The target was a ubiquitin-like domain-containing protein from Gemmatimonadota.

Target sequence: MTAPTMPVRVMVSDAWDEVRFDVPPTTTLAEVKWRALAVTRVSGDPGGFVVKFRGAELADEALTLADAGVVPNGALIVLARRRRPVR

Starting minibinder: SLTRESVRAIRRIERLIRRGELTRRQLRRYLRLFLRIAKEAEENSDIIPQDIEDGMLETVFYIRLALNSGDYQELALVLESYRKKFERALQ

Modelled complex:
Amino acid sequence: MTAPTMPVRVMVSDAWDEVRFDVPPTTTLAEVKWRALAVTRVSGDPGGFVVKFRGAELADEALTLADAGVVPNGALIVLARRRRPVR
Amino acid sequence: SLTRESVRAIRRIERLIRRGELTRRQLRRYLRLFLRIAKEAEENSDIIPQDIEDGMLETVFYIRLALNSGDYQELALVLESYRKKFERALQ
Repeated sequence: MTAPTMPVRVMVSDAWDEVRFDVPPTTTLAEVKWRALAVTRVSGDPGGFVVKFRGAELADEALTLADAGVVPNGALIVLARRRRPVR
Repeated sequence: SLTRESVRAIRRIERLIRRGELTRRQLRRYLRLFLRIAKEAEENSDIIPQDIEDGMLETVFYIRLALNSGDYQELALVLESYRKKFERALQ
């Protein structure tokens, strides 16, 4: 038997667009990020983007949605990693 | 300040959600307010801490997500996190 899917909502900041997925809870954050960037056609290396949930970065993107604590209909934000010049 | 203004606005939103009184129209007005706040923060990005500017923009995204979903209880949880971040920055 296959595991049931869960709905997740992903705001991709550079696109100003929300994407909705129905994915198994075993889906990784990295896969959700990649798919959201691809669907919204935001260019760039996925490593240049971070995933946030409830205001905190989920830095270990190898975690599954379930292991990261993302709930059904959970709202994720994918946004560009910002760097300021160091002098 | 933009940070103090953000805290006050979030407290009002949290109060409305807690009382079950937040309407979609009210939330759209707060969206417009935070769009202005985020724009002004970007225009002053050389003097505003990066994490604070980011939080103001992220608040816009979470308000928009809540308008689309109708899930105001989730919005309240998220806004509490950002309000606390902004309050620490005001100390």

All structures and effects on binding were computed with a model rather than measured.

## Trial 1: E53K

The substitution E53K, in binder helix 3, left predicted affinity essentially unchanged. Glu53 had formed a salt bridge with target Arg82, whereas lysine found no lasting partner. Tolerance of a charge reversal suggested that this bridge contributed little. The starting design remained the parent sequence.

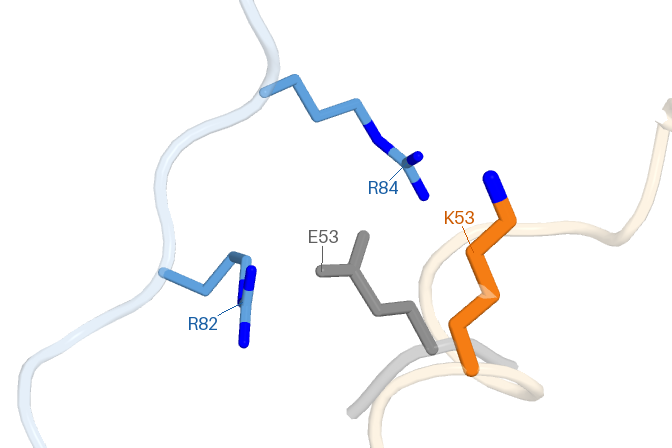
E53K beside target Arg82 and Arg84, with the old side chain in gray, the new one in orange and target residues in blue. Here and below, any dashes link polar atoms that lie close in one sampled model; a bond that most other predictions lack is treated as absent in the text.

## Trial 2: E58Y+S81Y

E58Y+S81Y came out far behind in the prediction and was discarded. Glu58, in helix 3, had paired with target Lys52 and rested against target Ile77, while Ser81, in helix 4, only grazed target Arg54. The variant could not be placed reliably, so loss of the charge pair was only a plausible cause.

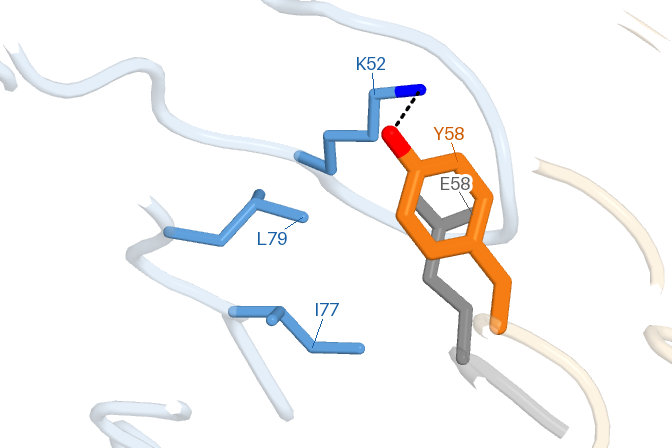
E58Y with target Lys52, Ile77 and Leu79.

## Trial 3: L35M+L65K

Predicted affinity was lower with L35M+L65K, and the parent sequence stood. Leu35, in helix 2, had touched target Trp16, and Leu65, in helix 3, had lain against target Met11 and Glu18. A charge beside the nonpolar methionine may have been costly, but the model gave no dependable arrangement, and either substitution could have been responsible.

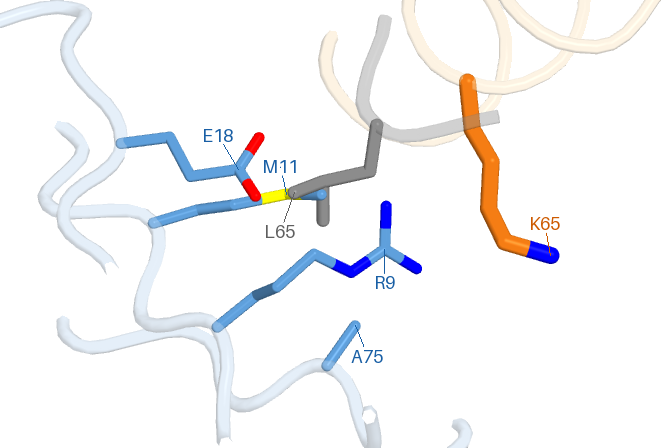
L65K with target Arg9, Met11, Glu18 and Ala75.

## Trial 4: Y82L

Y82L, in helix 4, had a neutral predicted effect and was not kept. Leucine covered target Gly55 as tyrosine had, so an aromatic ring seemed unnecessary. Binder Lys85 gained a hydrogen bond to that glycine's backbone but also approached the like charge of target Lys52.

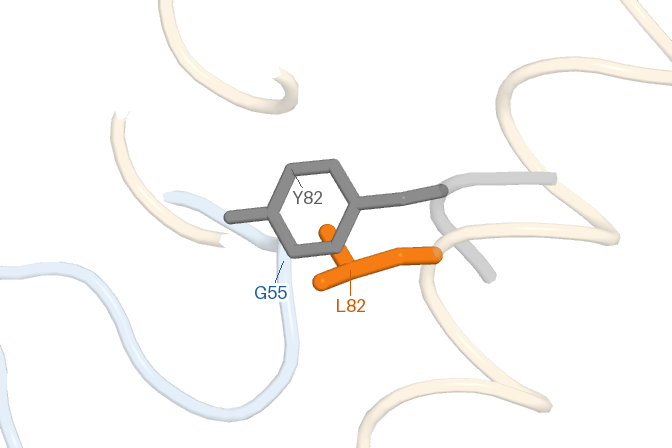
Y82L beside target Gly55.

## Trial 5: N44D+L65M

With N44D+L65M, predicted affinity was much higher, and the variant became the parent sequence. Position 44, in helix 2, made no persistent contact with either side chain. Met65 kept leucine's contacts with target Met11 and Glu18, extended to target Arg9, Val10 and Ala75, and hydrogen-bonded to that arginine through its own backbone. The longer, flexible side chain probably fitted this patch more fully, although binder Glu58 and Phe61 lost contact with target Ile77.

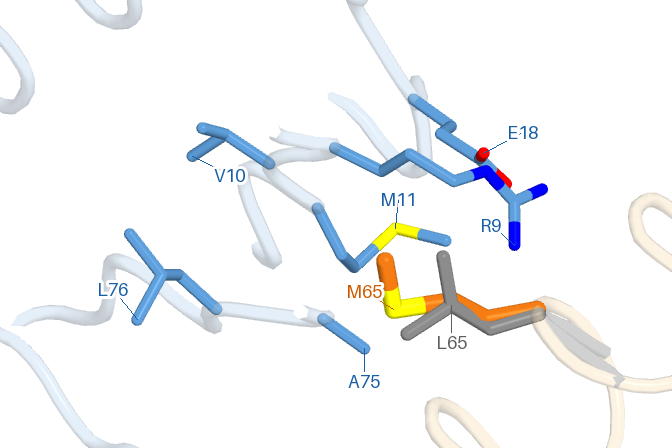
L65M among target Arg9, Val10, Met11, Glu18, Ala75 and Leu76.

## Trial 6: Q50Y+R64M

Q50Y+R64M, both in helix 3, came out ahead in the prediction and was carried forward. Gln50 had leaned on target Arg82, whereas tyrosine lay along target Arg84, Pro85 and Arg87. Met64 touched target Met11 and Trp16 as arginine had, and binder Leu57 now reached that tryptophan too. An uncharged side chain plausibly suited this hydrophobic surface, though neither substitution was tested alone.

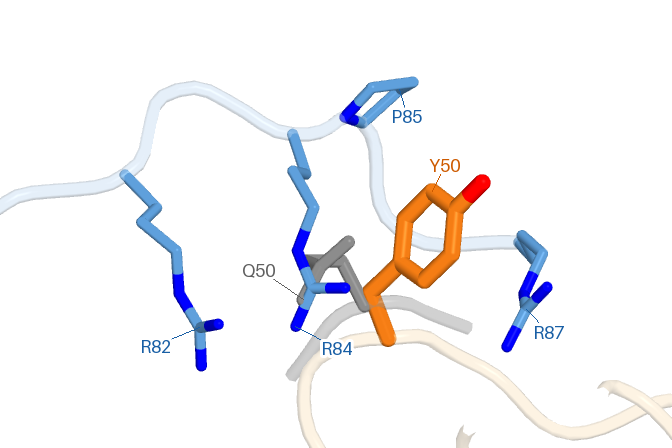
Q50Y with target Arg82, Arg84, Pro85 and Arg87.

## Trial 7: Y82A

The predicted effect of Y82A was negative, so Tyr82 stayed. Alanine no longer reached target Gly55, and several binder contacts with target Arg87 also disappeared. Given the earlier tolerance of leucine, the position appeared to need enough bulk to cover the glycine.

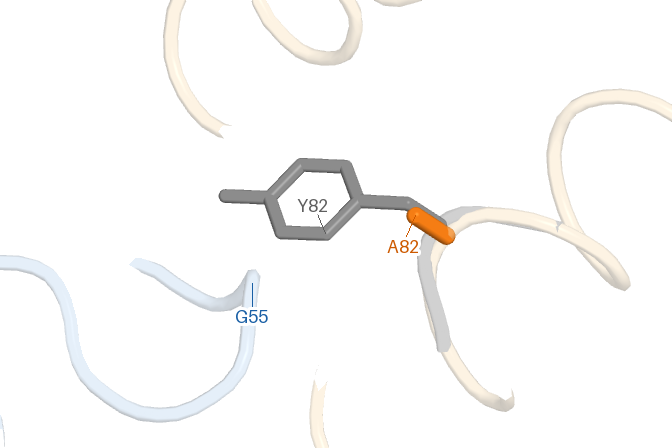
Y82A beside target Gly55.

## Trial 8: D44N

The reversion D44N came out level in the prediction, and Asp44 was retained. Aspartate had only brushed target Arg87, and asparagine made no stable contact. Binder Ile48 lost its backbone hydrogen bond to that arginine without evident cost. This result pointed to L65M as the source of the gain in trial 5.

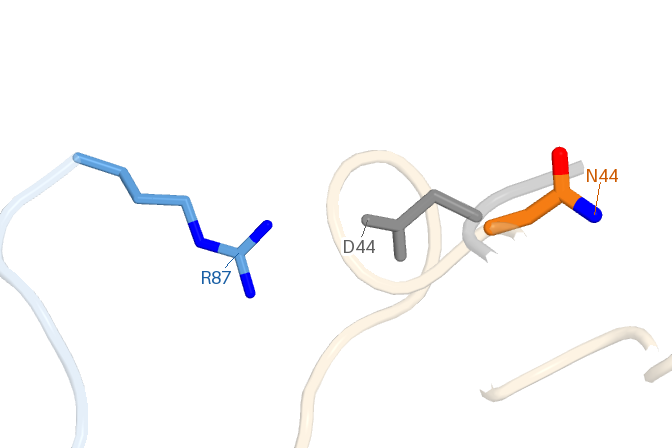
D44N near target Arg87.

## Trial 9: Y82H

Y82H lowered predicted affinity and was set aside. Histidine scarcely reached target Gly55, and binder Glu58 lost contact with target Leu79. Together with the leucine and alanine variants, this suggested that position 82 needed a sizeable nonpolar surface, which a small polar ring supplied poorly.

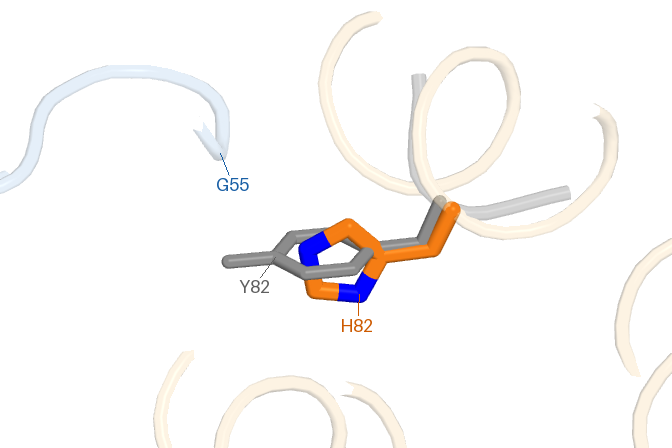
Y82H beside target Gly55.

## Trial 10: L35V+V78Y

L35V+V78Y fell behind in the prediction and was dropped. The shorter Val35 nearly lost touch with target Trp16. In helix 4, Tyr78 kept valine's contact with target Arg54 and added a hydrogen bond to the backbone of target Ala75, but binder Glu74 and Ser81 lost their bonds to the arginine. Either thinner packing or crowding by the ring might have outweighed the new contacts.

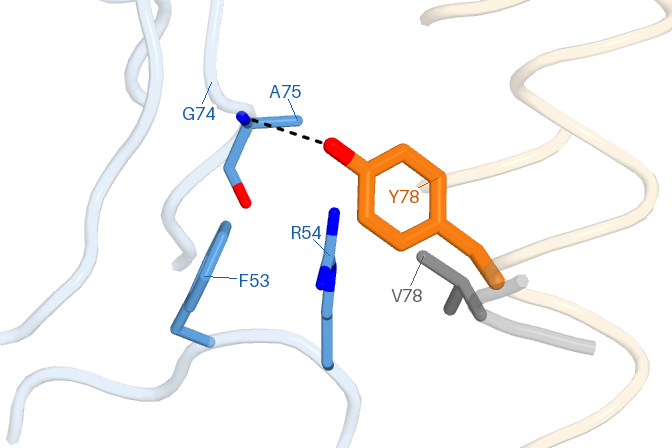
V78Y with target Phe53, Arg54, Gly74 and Ala75.

## Trial 11: E58Q+M64E

Predicted affinity was much lower for E58Q+M64E, which was rejected. Gln58 still touched target Lys52 but lost the salt bridge and the contacts with target Ile77 and Leu79. Glu64 stayed against target Met11 but left Trp16. Removing a paired charge and placing another on a hydrophobic patch could both have hurt, even though binder Asp54 now paired with the lysine.

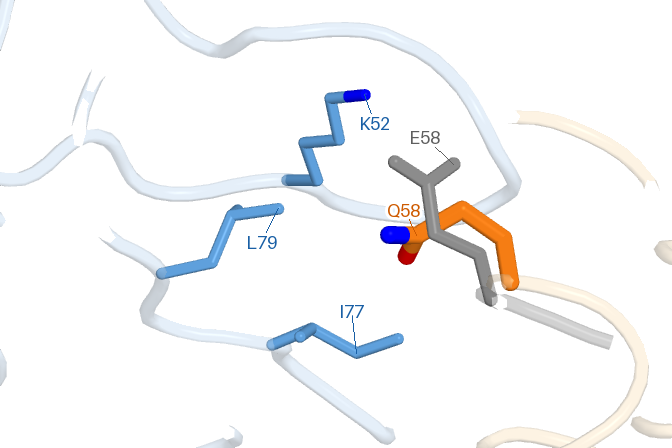
E58Q with target Lys52, Ile77 and Leu79.

## Trial 12: Y50W+E53W

Y50W+E53W had a negative predicted effect and was not adopted. Trp50 lay along the target from Arg82 to Pro85, giving up tyrosine's contact with Arg87. Binder Glu53 had formed salt bridges with target Arg84 and Arg87 in this parent sequence, whereas Trp53 found no partner. Aromatic bulk apparently offered little beside this charged segment.

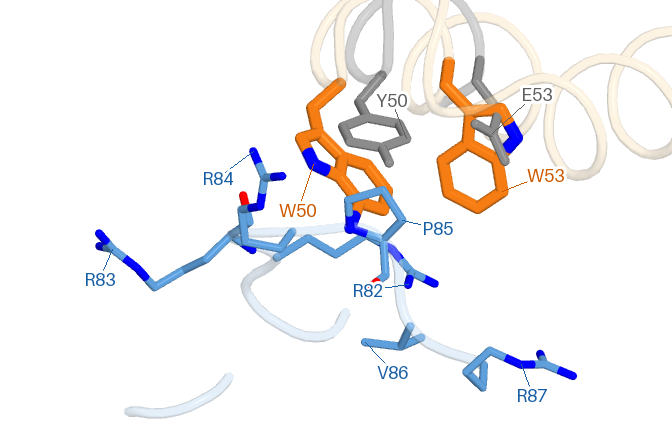
Y50W+E53W with target Arg82, Arg83, Arg84, Pro85, Val86 and Arg87.

## Trial 13: E58D+E74Y

The prediction put E58D+E74Y far behind, leaving the parent sequence in place. Asp58 kept the salt bridge with target Lys52 and contact with Ile77, but no longer reached Leu79. In helix 4, Tyr74 traded a salt bridge with target Arg54 for packing and a hydrogen bond at target Ala75. The shorter reach, the missing charge pair or both could have explained the drop.

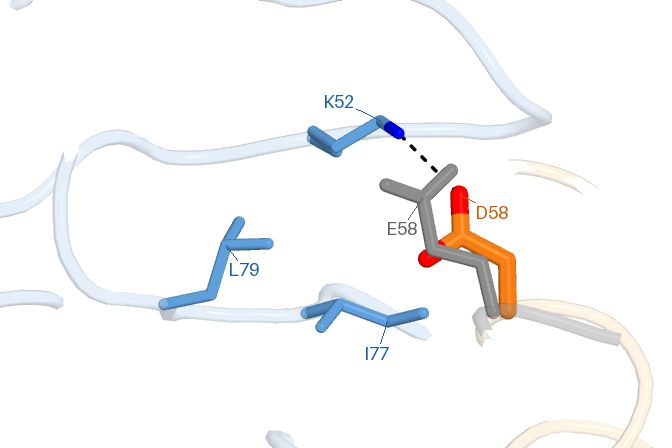
E58D with target Lys52, Ile77 and Leu79.

## Trial 14: Y50A+S81E

Y50A+S81E made no appreciable difference to predicted affinity and was not carried forward. Ala50 lost tyrosine's contacts with target Arg84, Pro85 and Arg87, and Glu81 lost serine's hydrogen bond to the backbone of target Arg54. Unless the substitutions offset each other, these contacts were dispensable, hinting that R64M had mattered more in trial 6.

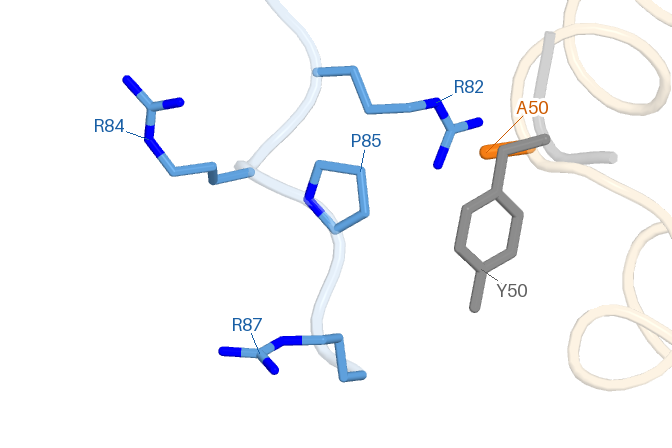
Y50A with target Arg82, Arg84, Pro85 and Arg87.

## Trial 15: E58F

E58F had a strongly negative predicted effect, and Glu58 was kept. Phenylalanine still lay against target Lys52, Ile77 and Leu79 but could not form the salt bridge. Binder Ser81 also lost its seemingly dispensable hydrogen bond. This single substitution gave the clearest indication that packing could not replace an acid beside the lysine.

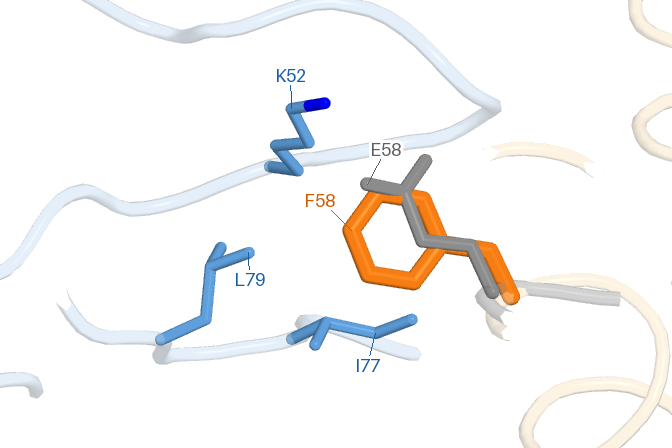
E58F with target Lys52, Ile77 and Leu79.

## Trial 16: P49D+M65S

P49D+M65S gave lower predicted affinity and was discarded. Pro49, in a binder loop, had only skimmed target Val86 and Arg87, and aspartate made no lasting contact. Ser65 hydrogen-bonded to target Arg9 and Glu18 but gave up all of methionine's packing. Those polar bonds were probably a poor exchange, although removing proline might also have loosened the loop.

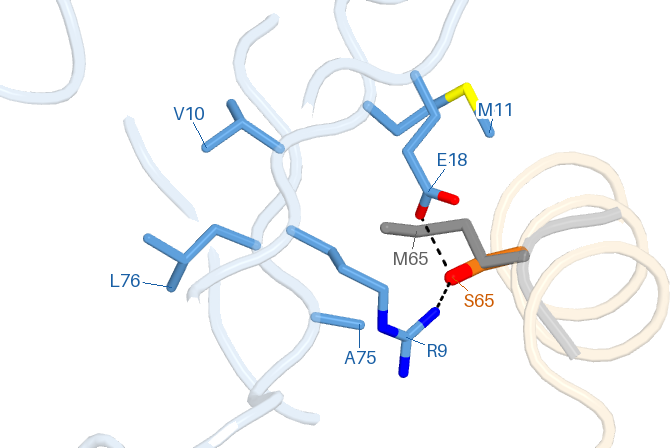
M65S among target Arg9, Val10, Met11, Glu18, Ala75 and Leu76.

## Trial 17: E58R+S69N

E58R+S69N came out far behind in the prediction and was not kept. Ser69, in helix 3, had made only glancing contact with target Arg9, Arg20 and Asn73. Arg58 replaced the partner of target Lys52 with a like charge, making repulsion a reasonable explanation, but the modelled complex was too uncertain to confirm it.

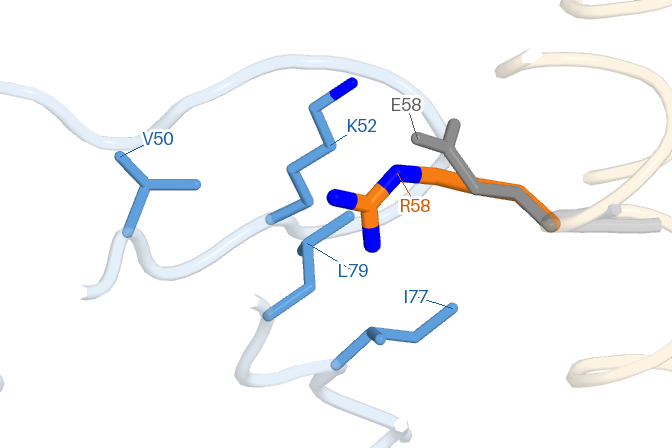
E58R, laid onto the parent sequence's pose, with target Val50, Lys52, Ile77 and Leu79.

## Trial 18: V78A

Predicted affinity was higher with V78A, which entered the parent sequence. Alanine still touched target Arg54, and binder Tyr62 and Leu77 now packed against it too. Tyr62 also gained a hydrogen bond to the backbone of target Ala75, while several contacts with target Arg87 were lost. The smaller side chain may have let its neighbours settle closer, consistent with the possible crowding by tyrosine in trial 10.

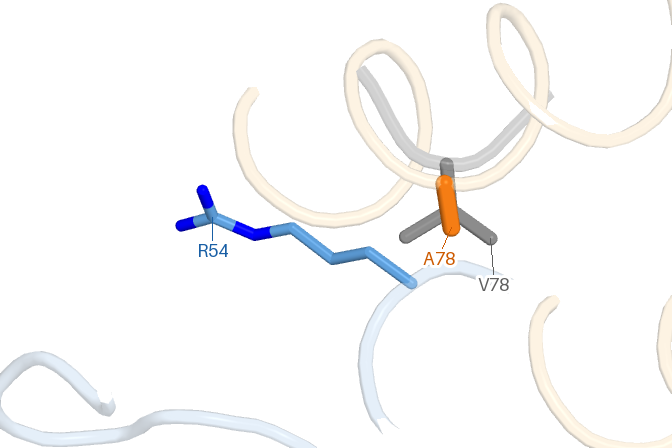
V78A beside target Arg54.

## The resulting design

The best design carried N44D+Q50Y+R64M+L65M+V78A. Its interface was modelled with confidence, and its predicted affinity was much higher than that of the starting design.

Final sequence: SLTRESVRAIRRIERLIRRGELTRRQLRRYLRLFLRIAKEAEEDSDIIPYDIEDGMLETVFYIMMALNSGDYQELALALESYRKKFERALQ

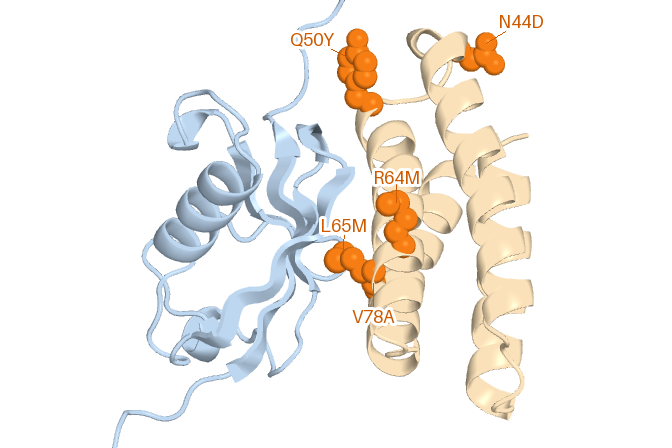
The whole final complex, with the target in pale blue, the binder in pale orange and side chains that differ from the start as orange spheres.

## What the predictions favored

The predictions favored a hydrophobic binder face over target Met11 and Trp16, supplied by Leu35, Leu57, Val60, Phe61, Met64 and Met65. The evidence was strongest for a long, flexible, nonpolar side chain at position 65. Beside this face, they favored glutamate at binder position 58, paired with target Lys52 and lying against Ile77. Every variant that replaced it fell far behind, although only E58F was tested alone.

Around target Arg54 and Gly55, the preferred binder had a small residue at 78 and tyrosine or leucine at 82, and it retained Tyr62 and the Glu74 salt bridge. Binder positions 44, 50 and 53 seemed more permissive, and contacts with target Arg87 were a poor guide to outcome.

The predictions argued against replacing Glu58 or putting alanine or histidine at 82. Less certainly, because the substitutions came in pairs, they disfavored charged or small polar residues at 64 and 65, a bulky ring at 78, and tryptophans at 50 and 53.